# Fitting a nanobody to a phage tail assembly protein

A charged protein surface poses a chemical problem: its side chains are comfortable in water, and a binder that covers them has to replace the hydrogen bonds it takes away. This site, on a phage tail assembly protein from Phyllobacteriaceae, mixed acidic residues with arginines and small nonpolar patches.

Target sequence: MYRLDPNPTFWAKVTVRPLGGGANEDFRVKFRALPASEYNAYDLNNPEQTRDFLVDTLEDVEDIQTLDGKSLAYSDAIRDQLIDLSHVRLAMVNAYHATFREALSGN

Starting nanobody (VHH): QVQLVESGGGLVQAGGSLRLSCAASGSIFGVFKMGWYRQAPGKQRELVAAILRSGRINYADSVKGRFTLSRDNAKNTVYLQMNSLKPEDTAVYYCNVYRPEDYWGQGTQVTVSS

Predicted complex (target, then binder):
């Protein structure tokens, strides 16, 4: 029997290219998977709506550290810092889409 | 952790109005979604209206313009004002909070007679 979960979640690997050079850096984000009717309400070409999308879907993060190697747990402040960095924000959106490429294509 | 108390359901004639309330007894600070779903007999539970963490409100297409969701943050309560009710709105209405775990109310019956 299938039980309909209105709020399914998934972990995705986010790959970030460092602005200062060096190897790509990865972290993990737990997203809430939006049904198509909710996803389609966002215009992800609009920066404020992209922020809203990430605020509404980003539930947890892992594998984030300070420069001195202290692990950072999820907080709304850490979420907002990640979203404010354009290359990281884009990487998070790309990670979301990569998980749902076939489902979100509208085919 | 979070207990939801629903009220306001009942029997109403088509074209009438009802107002549903859902009060949360625990903290709802930082919840991702709060609102209402409904389930008619033999059908899947469907979203009716929800307020998202960003402040956006999503409505099902079938209720847009007729139902209005509102929230009183001081009372941890959401209200669903249902106007211009139709027989197809007949269902059990469930309050839902997603925080990231789902919390559900017991459901309240809304019956719209023709």
């Amino acid at each position: 029997m299938y039980r309909l979960d209105p709020n399914p979640t998934f972990w995705a690997k986010v790959t970030v290219r460092p602005l200062g050079g060096g190897a790509n850096e990865d972290f993990r984000v737990k997203f809430r998977a939006l049904p198509a009717s909710e996803y389609n309400a966002y215009d992800l070409n609009n920066p404020e709506q992209t922020r809203d999308f990430l605020v509404d879907t980003l539930e947890d993060v892992e594998d984030i550290q300070t420069l001195d190697g202290k692990s950072l747990a999820y907080s709304d402040a850490i979420r907002d810092q990640l979203i404010d960095l354009s290359h990281v924000r884009l990487a998070m959106v790309n990670a979301y889409h990569a998980t749902f490429r076939e489902a979100l294509s509208g085919n | 952790q979070v207990q939801l108390v629903e009220s306001g359901g009942g029997l109403v004639q088509a074209g009438g109005s009802l107002r549903l309330s859902c009060a949360a007894s625990g903290s709802i600070f930082g919840v991702f979604k709060m609102g209402w779903y409904r389930q008619a007999p033999g059908k899947q539970r469907e979203l009716v209206a929800a307020i998202l963490r960003s402040g956006r409100i999503n409505y099902a297409d079938s209720v847009k313009g007729r139902f209005t969701l509102s929230r009183d943050n001081a009372k941890n309560t959401v209200y669903l004002q249902m106007n211009s009710l139709k027989p197809e709105d007949t269902a059990v209405y469930y309050c839902n909070v997603y925080r990231p775990e789902d919390y559900w109310g017991q459901g309240t019956q809304v019956t719209v007679s023709s």

All structures and outcomes below came from a structural model and remain unverified predictions. Residues are numbered sequentially along each chain, without an antibody numbering scheme. Each round mutated the reference, meaning the best binder so far, and was judged against it.

## Round 1

Introducing R to Y at position 53, in CDR2, gave a large decline in predicted binding. The arginine had formed a salt bridge with target D76 and a hydrogen bond to target Y74. Tyrosine could not supply the charge, a plausible cause, although the variant could not be placed reliably on the target.

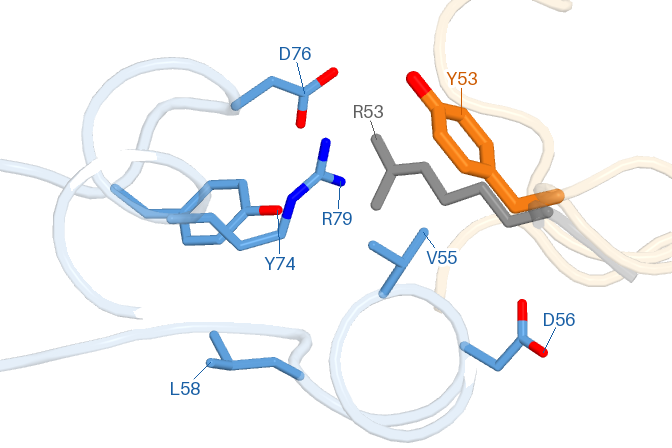
R to Y at position 53 is overlaid on the reference pose, with the old side chain gray, the new one orange, and target residues including Y74, D76 and R79 blue. These views use one predicted model apiece and draw its polar contacts as dashes; the text goes by what most predictions agree on, which may be fewer bonds.

## Round 2

When S to R at position 54 was introduced, predicted binding weakened. This CDR2 serine had nestled against target D52 and V55, hydrogen bonding to target D56 through both backbone and side chain. The variant's placement was uncertain, but arginine's bulk may have outweighed any attraction to the nearby acids.

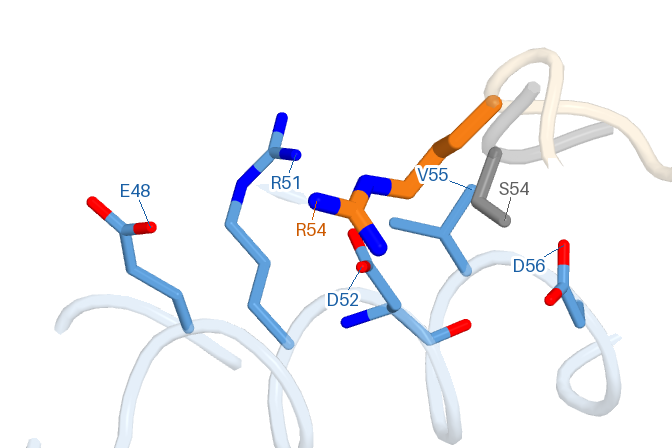
S to R at position 54 is overlaid on the reference pose near target D52, V55 and D56.

## Round 3

The computed effect of L to M at position 52, in CDR2, was favorable. Both side chains rested against target D56, so the contacts did not explain the gain; perhaps flexible, unbranched methionine fitted more easily. This variant became the reference.

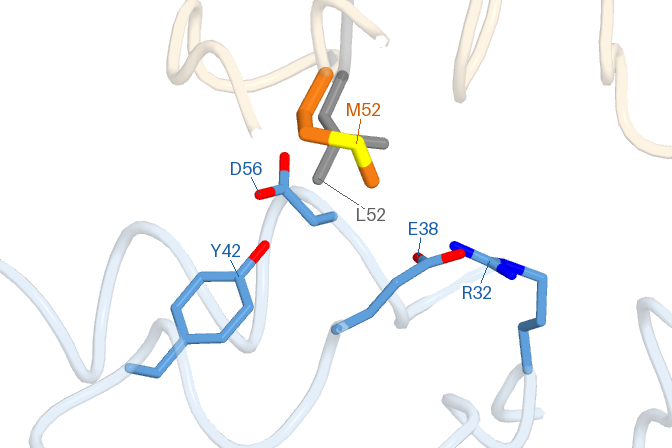
L to M at position 52 appears with target E38, Y42 and D56.

## Round 4

With Y to L at position 98 in place, the binder was predicted to fall far short of the reference. The CDR3 tyrosine had lain against target N7, R32 and E59 and hydrogen bonded to that glutamate. Leucine offered neither ring nor hydroxyl, and no dependable complex emerged.

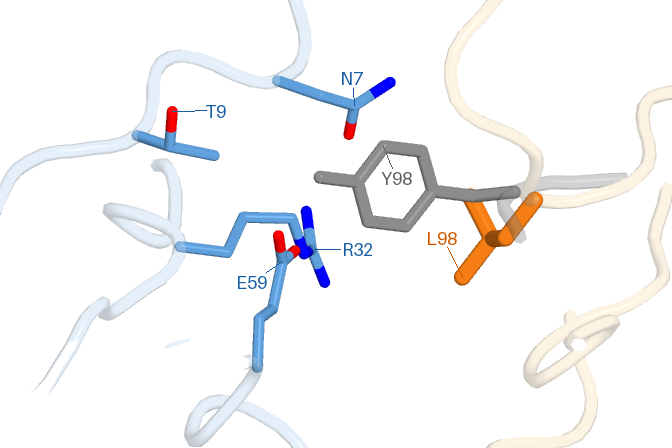
Y to L at position 98 is overlaid on the reference pose near target N7, R32 and E59.

## Round 5

F to K at position 32, in CDR1, greatly reduced modelled affinity. In the reference, phenylalanine touched target D56, L58 and E59. Lysine's charge apparently did not compensate for losing the ring, though the model left the variant's position unresolved.

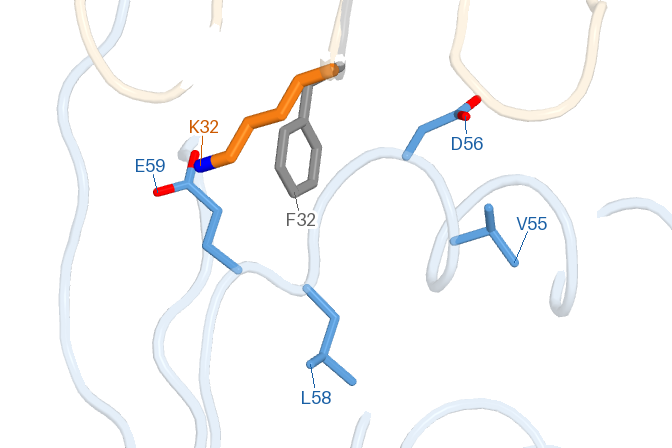
F to K at position 32 is overlaid on the reference pose near target D56, L58 and E59.

## Round 6

According to the prediction, N to I at position 58 made the binder better at holding the target. This CDR2 asparagine had only grazed target A41 and Y42, whereas isoleucine settled against both and against target E38, probably a better match for a partly nonpolar patch.

Elsewhere, binder R53 traded its salt bridge for hydrogen bonds to the backbone of target V55 and L58, and binder F32 lost contact with target D56 and E59. The mutation was carried forward.

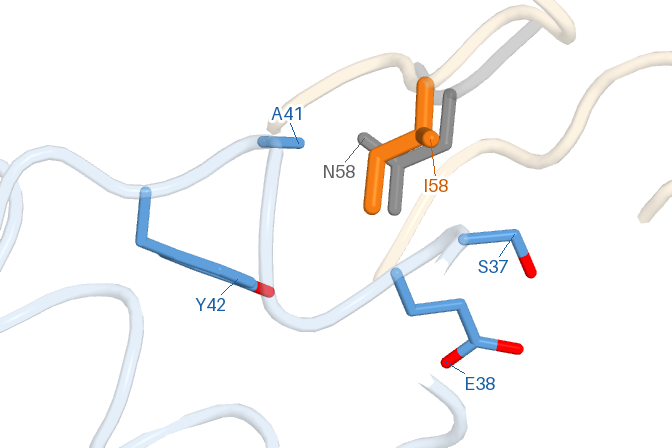
N to I at position 58 appears with target E38, A41 and Y42.

## Round 7

Introducing Y to F at position 98 brought a steep decline in predicted binding. The ring still met target N7 and R32, but its packing and hydrogen bond with target E59 disappeared. Although binder R53 gained a salt bridge to that glutamate, the result suggested that the tyrosine hydroxyl mattered greatly.

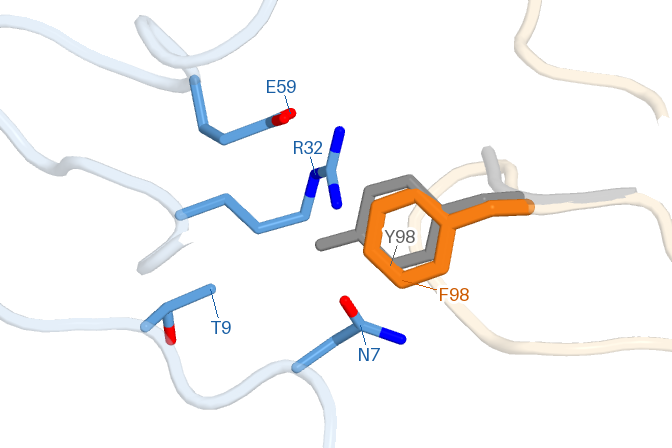
Y to F at position 98 appears with target N7, R32 and E59.

## Round 8

When M to R at position 52, S to H at position 54 and R to E at position 56 entered together, predicted binding was severely weakened. No reliable arrangement was found. Binder M52 and S54 had both contacted target D56, while binder R56 had paired with target D52, which a glutamate would tend to repel. This round could not apportion the loss.

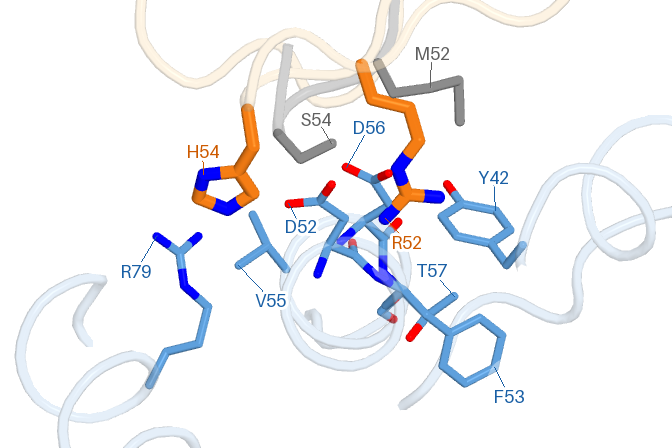
S to H at position 54 and M to R at position 52 are overlaid on the reference pose near target D52, V55 and D56.

## Round 9

The computed effect of F to K at position 32, now tried on the newer reference, was unfavorable. Here phenylalanine had no persistent target contact, which may explain why the penalty was smaller than before. Lysine reached target E59, but binder Y98 lost its packing there, and binder R53 exchanged its bonds to the target backbone for a salt bridge with target D76.

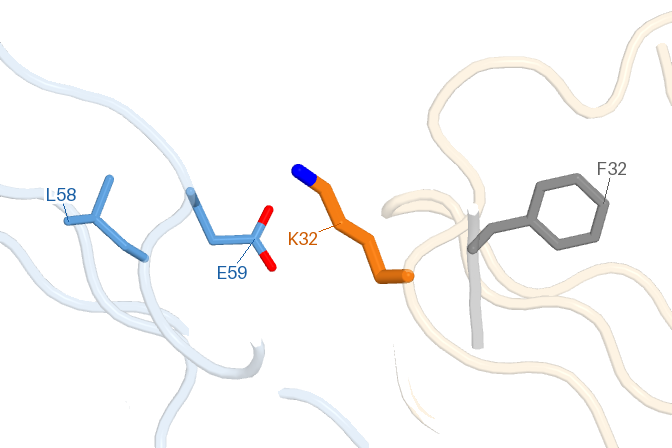
F to K at position 32 appears with target L58 and E59.

## Round 10

With K to G at position 33, R to G at position 56 and D to G at position 102, the binder greatly underperformed the reference in the model. These mutations, one in each CDR, removed salt bridges to target E38 and D52 and a hydrogen bond to target N7, respectively. The binder also adopted a different pose. Lost polar contacts and looser loops could both have contributed.

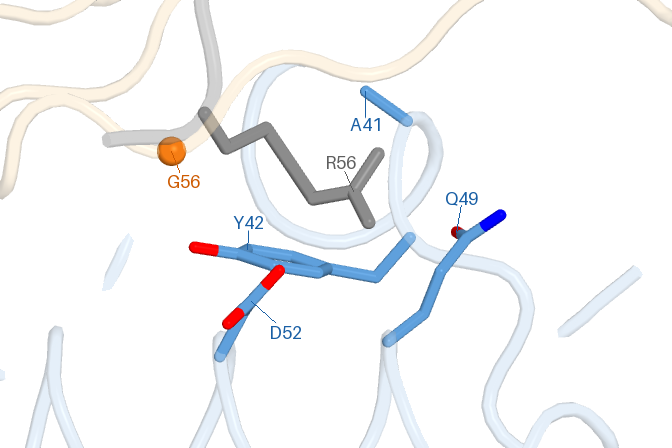
R to G at position 56 appears with target Y42, Q49 and D52.

## Round 11

S to F at position 54 sharply reduced predicted affinity, leaving no trustworthy pose. Phenylalanine lacked the hydroxyl that had bonded to target D56, and its ring was probably too large for the space beside target D52 and V55.

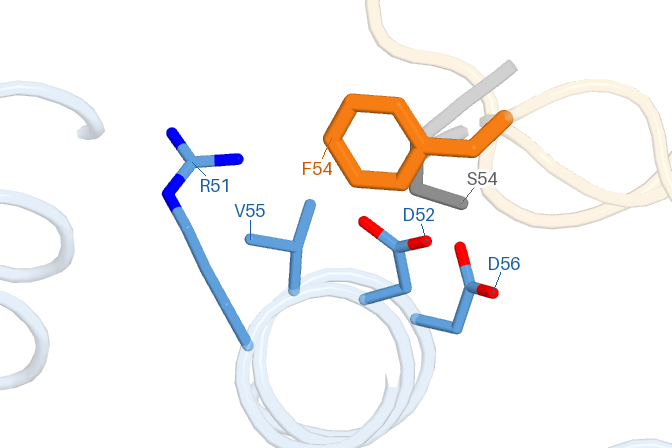
S to F at position 54 is overlaid on the reference pose near target D52, V55 and D56.

## Round 12

According to the prediction, S to W at position 54 made the binder much worse at holding the target. Again the complex was unresolved. Tryptophan carried a hydrogen bond donor, but its bulky ring presumably could not reproduce serine's close approach to target D56.

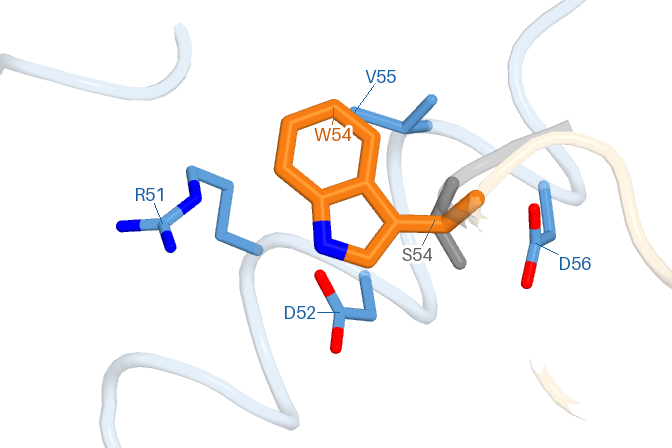
S to W at position 54 is overlaid on the reference pose near target D52, V55 and D56.

## Round 13

Introducing S to H at position 54 alone produced a large drop in predicted binding. Histidine kept the packing and the backbone hydrogen bond, and even added a bond to target D52. However, the side-chain bond to target D56 vanished, as did binder R53's bond to the backbone of target V55. A new hydrogen bond was apparently no substitute for a small, well-placed hydroxyl.

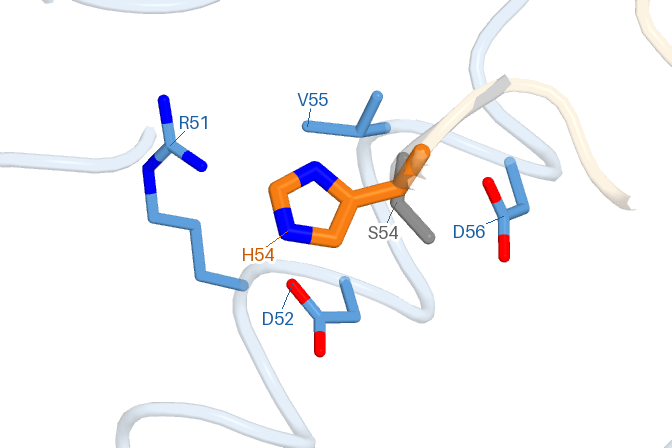
S to H at position 54 appears with target D52, V55 and D56.

## Round 14

When I to L at position 28, F to Y at position 32 and R to K at position 99 were introduced, predicted binding improved. Unlike the phenylalanine it replaced, binder Y32 lay against target D56, L58 and E59 and hydrogen bonded to the backbone of that leucine. Binder P100 now touched target E59, and binder R53 again paired with target D76, giving up its bonds to the target backbone.

Positions 28 (CDR1) and 99 (CDR3) made no lasting target contact before or after. Tyrosine was thus the most visible change, but its contribution was not isolated. All three mutations were kept.

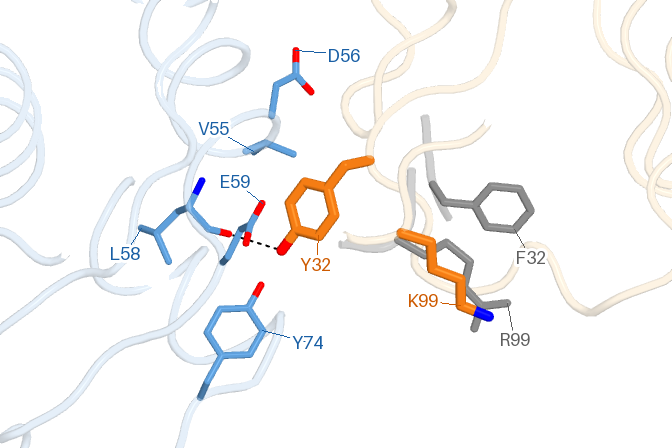
F to Y at position 32 and R to K at position 99 appear with target D56, L58 and E59.

## Round 15

The computed effect of Y to L at position 98 on this reference was unfavorable. Leucine only brushed target R32, abandoning tyrosine's contacts with target N7 and E59. Binder Y32 also lost its hold on target D56 and L58, suggesting that the two tyrosines supported each other.

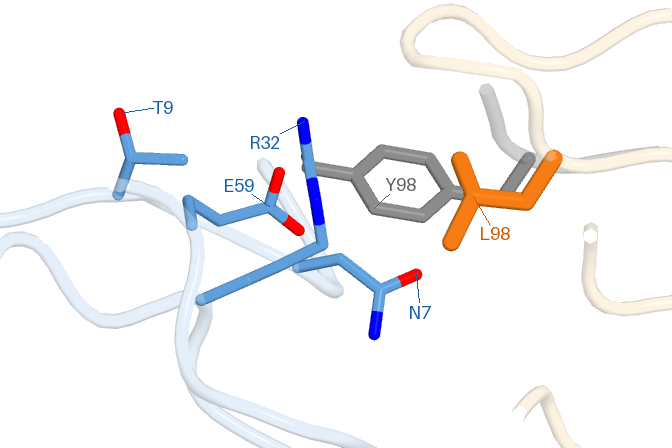
Y to L at position 98 appears with target N7, R32 and E59.

## Round 16

With S to H at position 54, Y to D at position 98 and P to Y at position 100, the binder was predicted to trail the reference badly, and it could not be positioned with confidence. The histidine had already been costly alone. Binder Y98 and P100 had both touched target E59, which aspartate might repel, but the individual effects could not be separated.

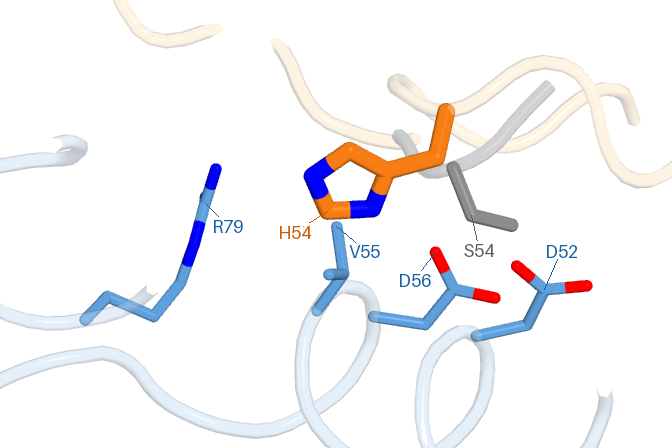
S to H at position 54 is overlaid on the reference pose near target D52, V55 and D56.

## What the target wanted from a binder

The best design came from round 14 and was predicted to bind far better than the start. Its new residues were L28, Y32, M52, I58 and K99.

Final sequence: QVQLVESGGGLVQAGGSLRLSCAASGSLFGVYKMGWYRQAPGKQRELVAAIMRSGRIIYADSVKGRFTLSRDNAKNTVYLQMNSLKPEDTAVYYCNVYKPEDYWGQGTQVTVSS

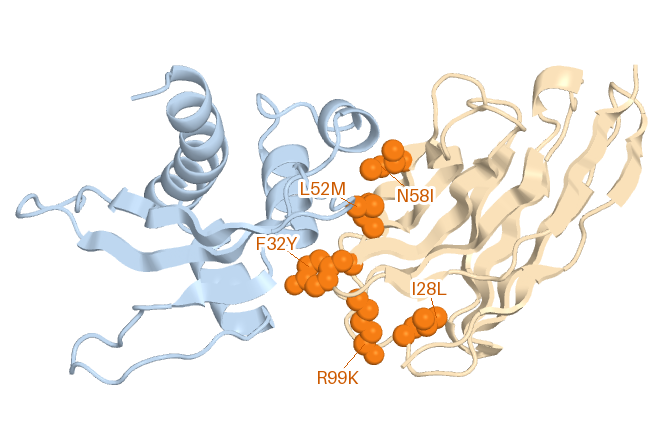
The final complex shows the target in pale blue and the binder in pale orange, with mutated side chains as orange spheres.

In CDR2, the predictions favored a small hydrogen bonding serine at position 54, facing target D56, flanked by arginines at 53 and 56 that paired with target D76 and D52. They preferred flexible methionine at 52 and nonpolar isoleucine at 58, the latter against target A41 and Y42. In CDR3 they favored tyrosine at 98, with its hydroxyl reaching target E59. In CDR1, an aromatic residue suited position 32, although tyrosine there was tested only alongside other mutations.

The predictions argued against enlarging binder S54, replacing binder R53 with tyrosine, removing the hydroxyl of binder Y98, or stripping several charged contacts at once. Extra positive charge at binder position 32 or 54 also fared poorly, suggesting that even beside the target's acidic residues, a charge had to fit the local geometry to be useful.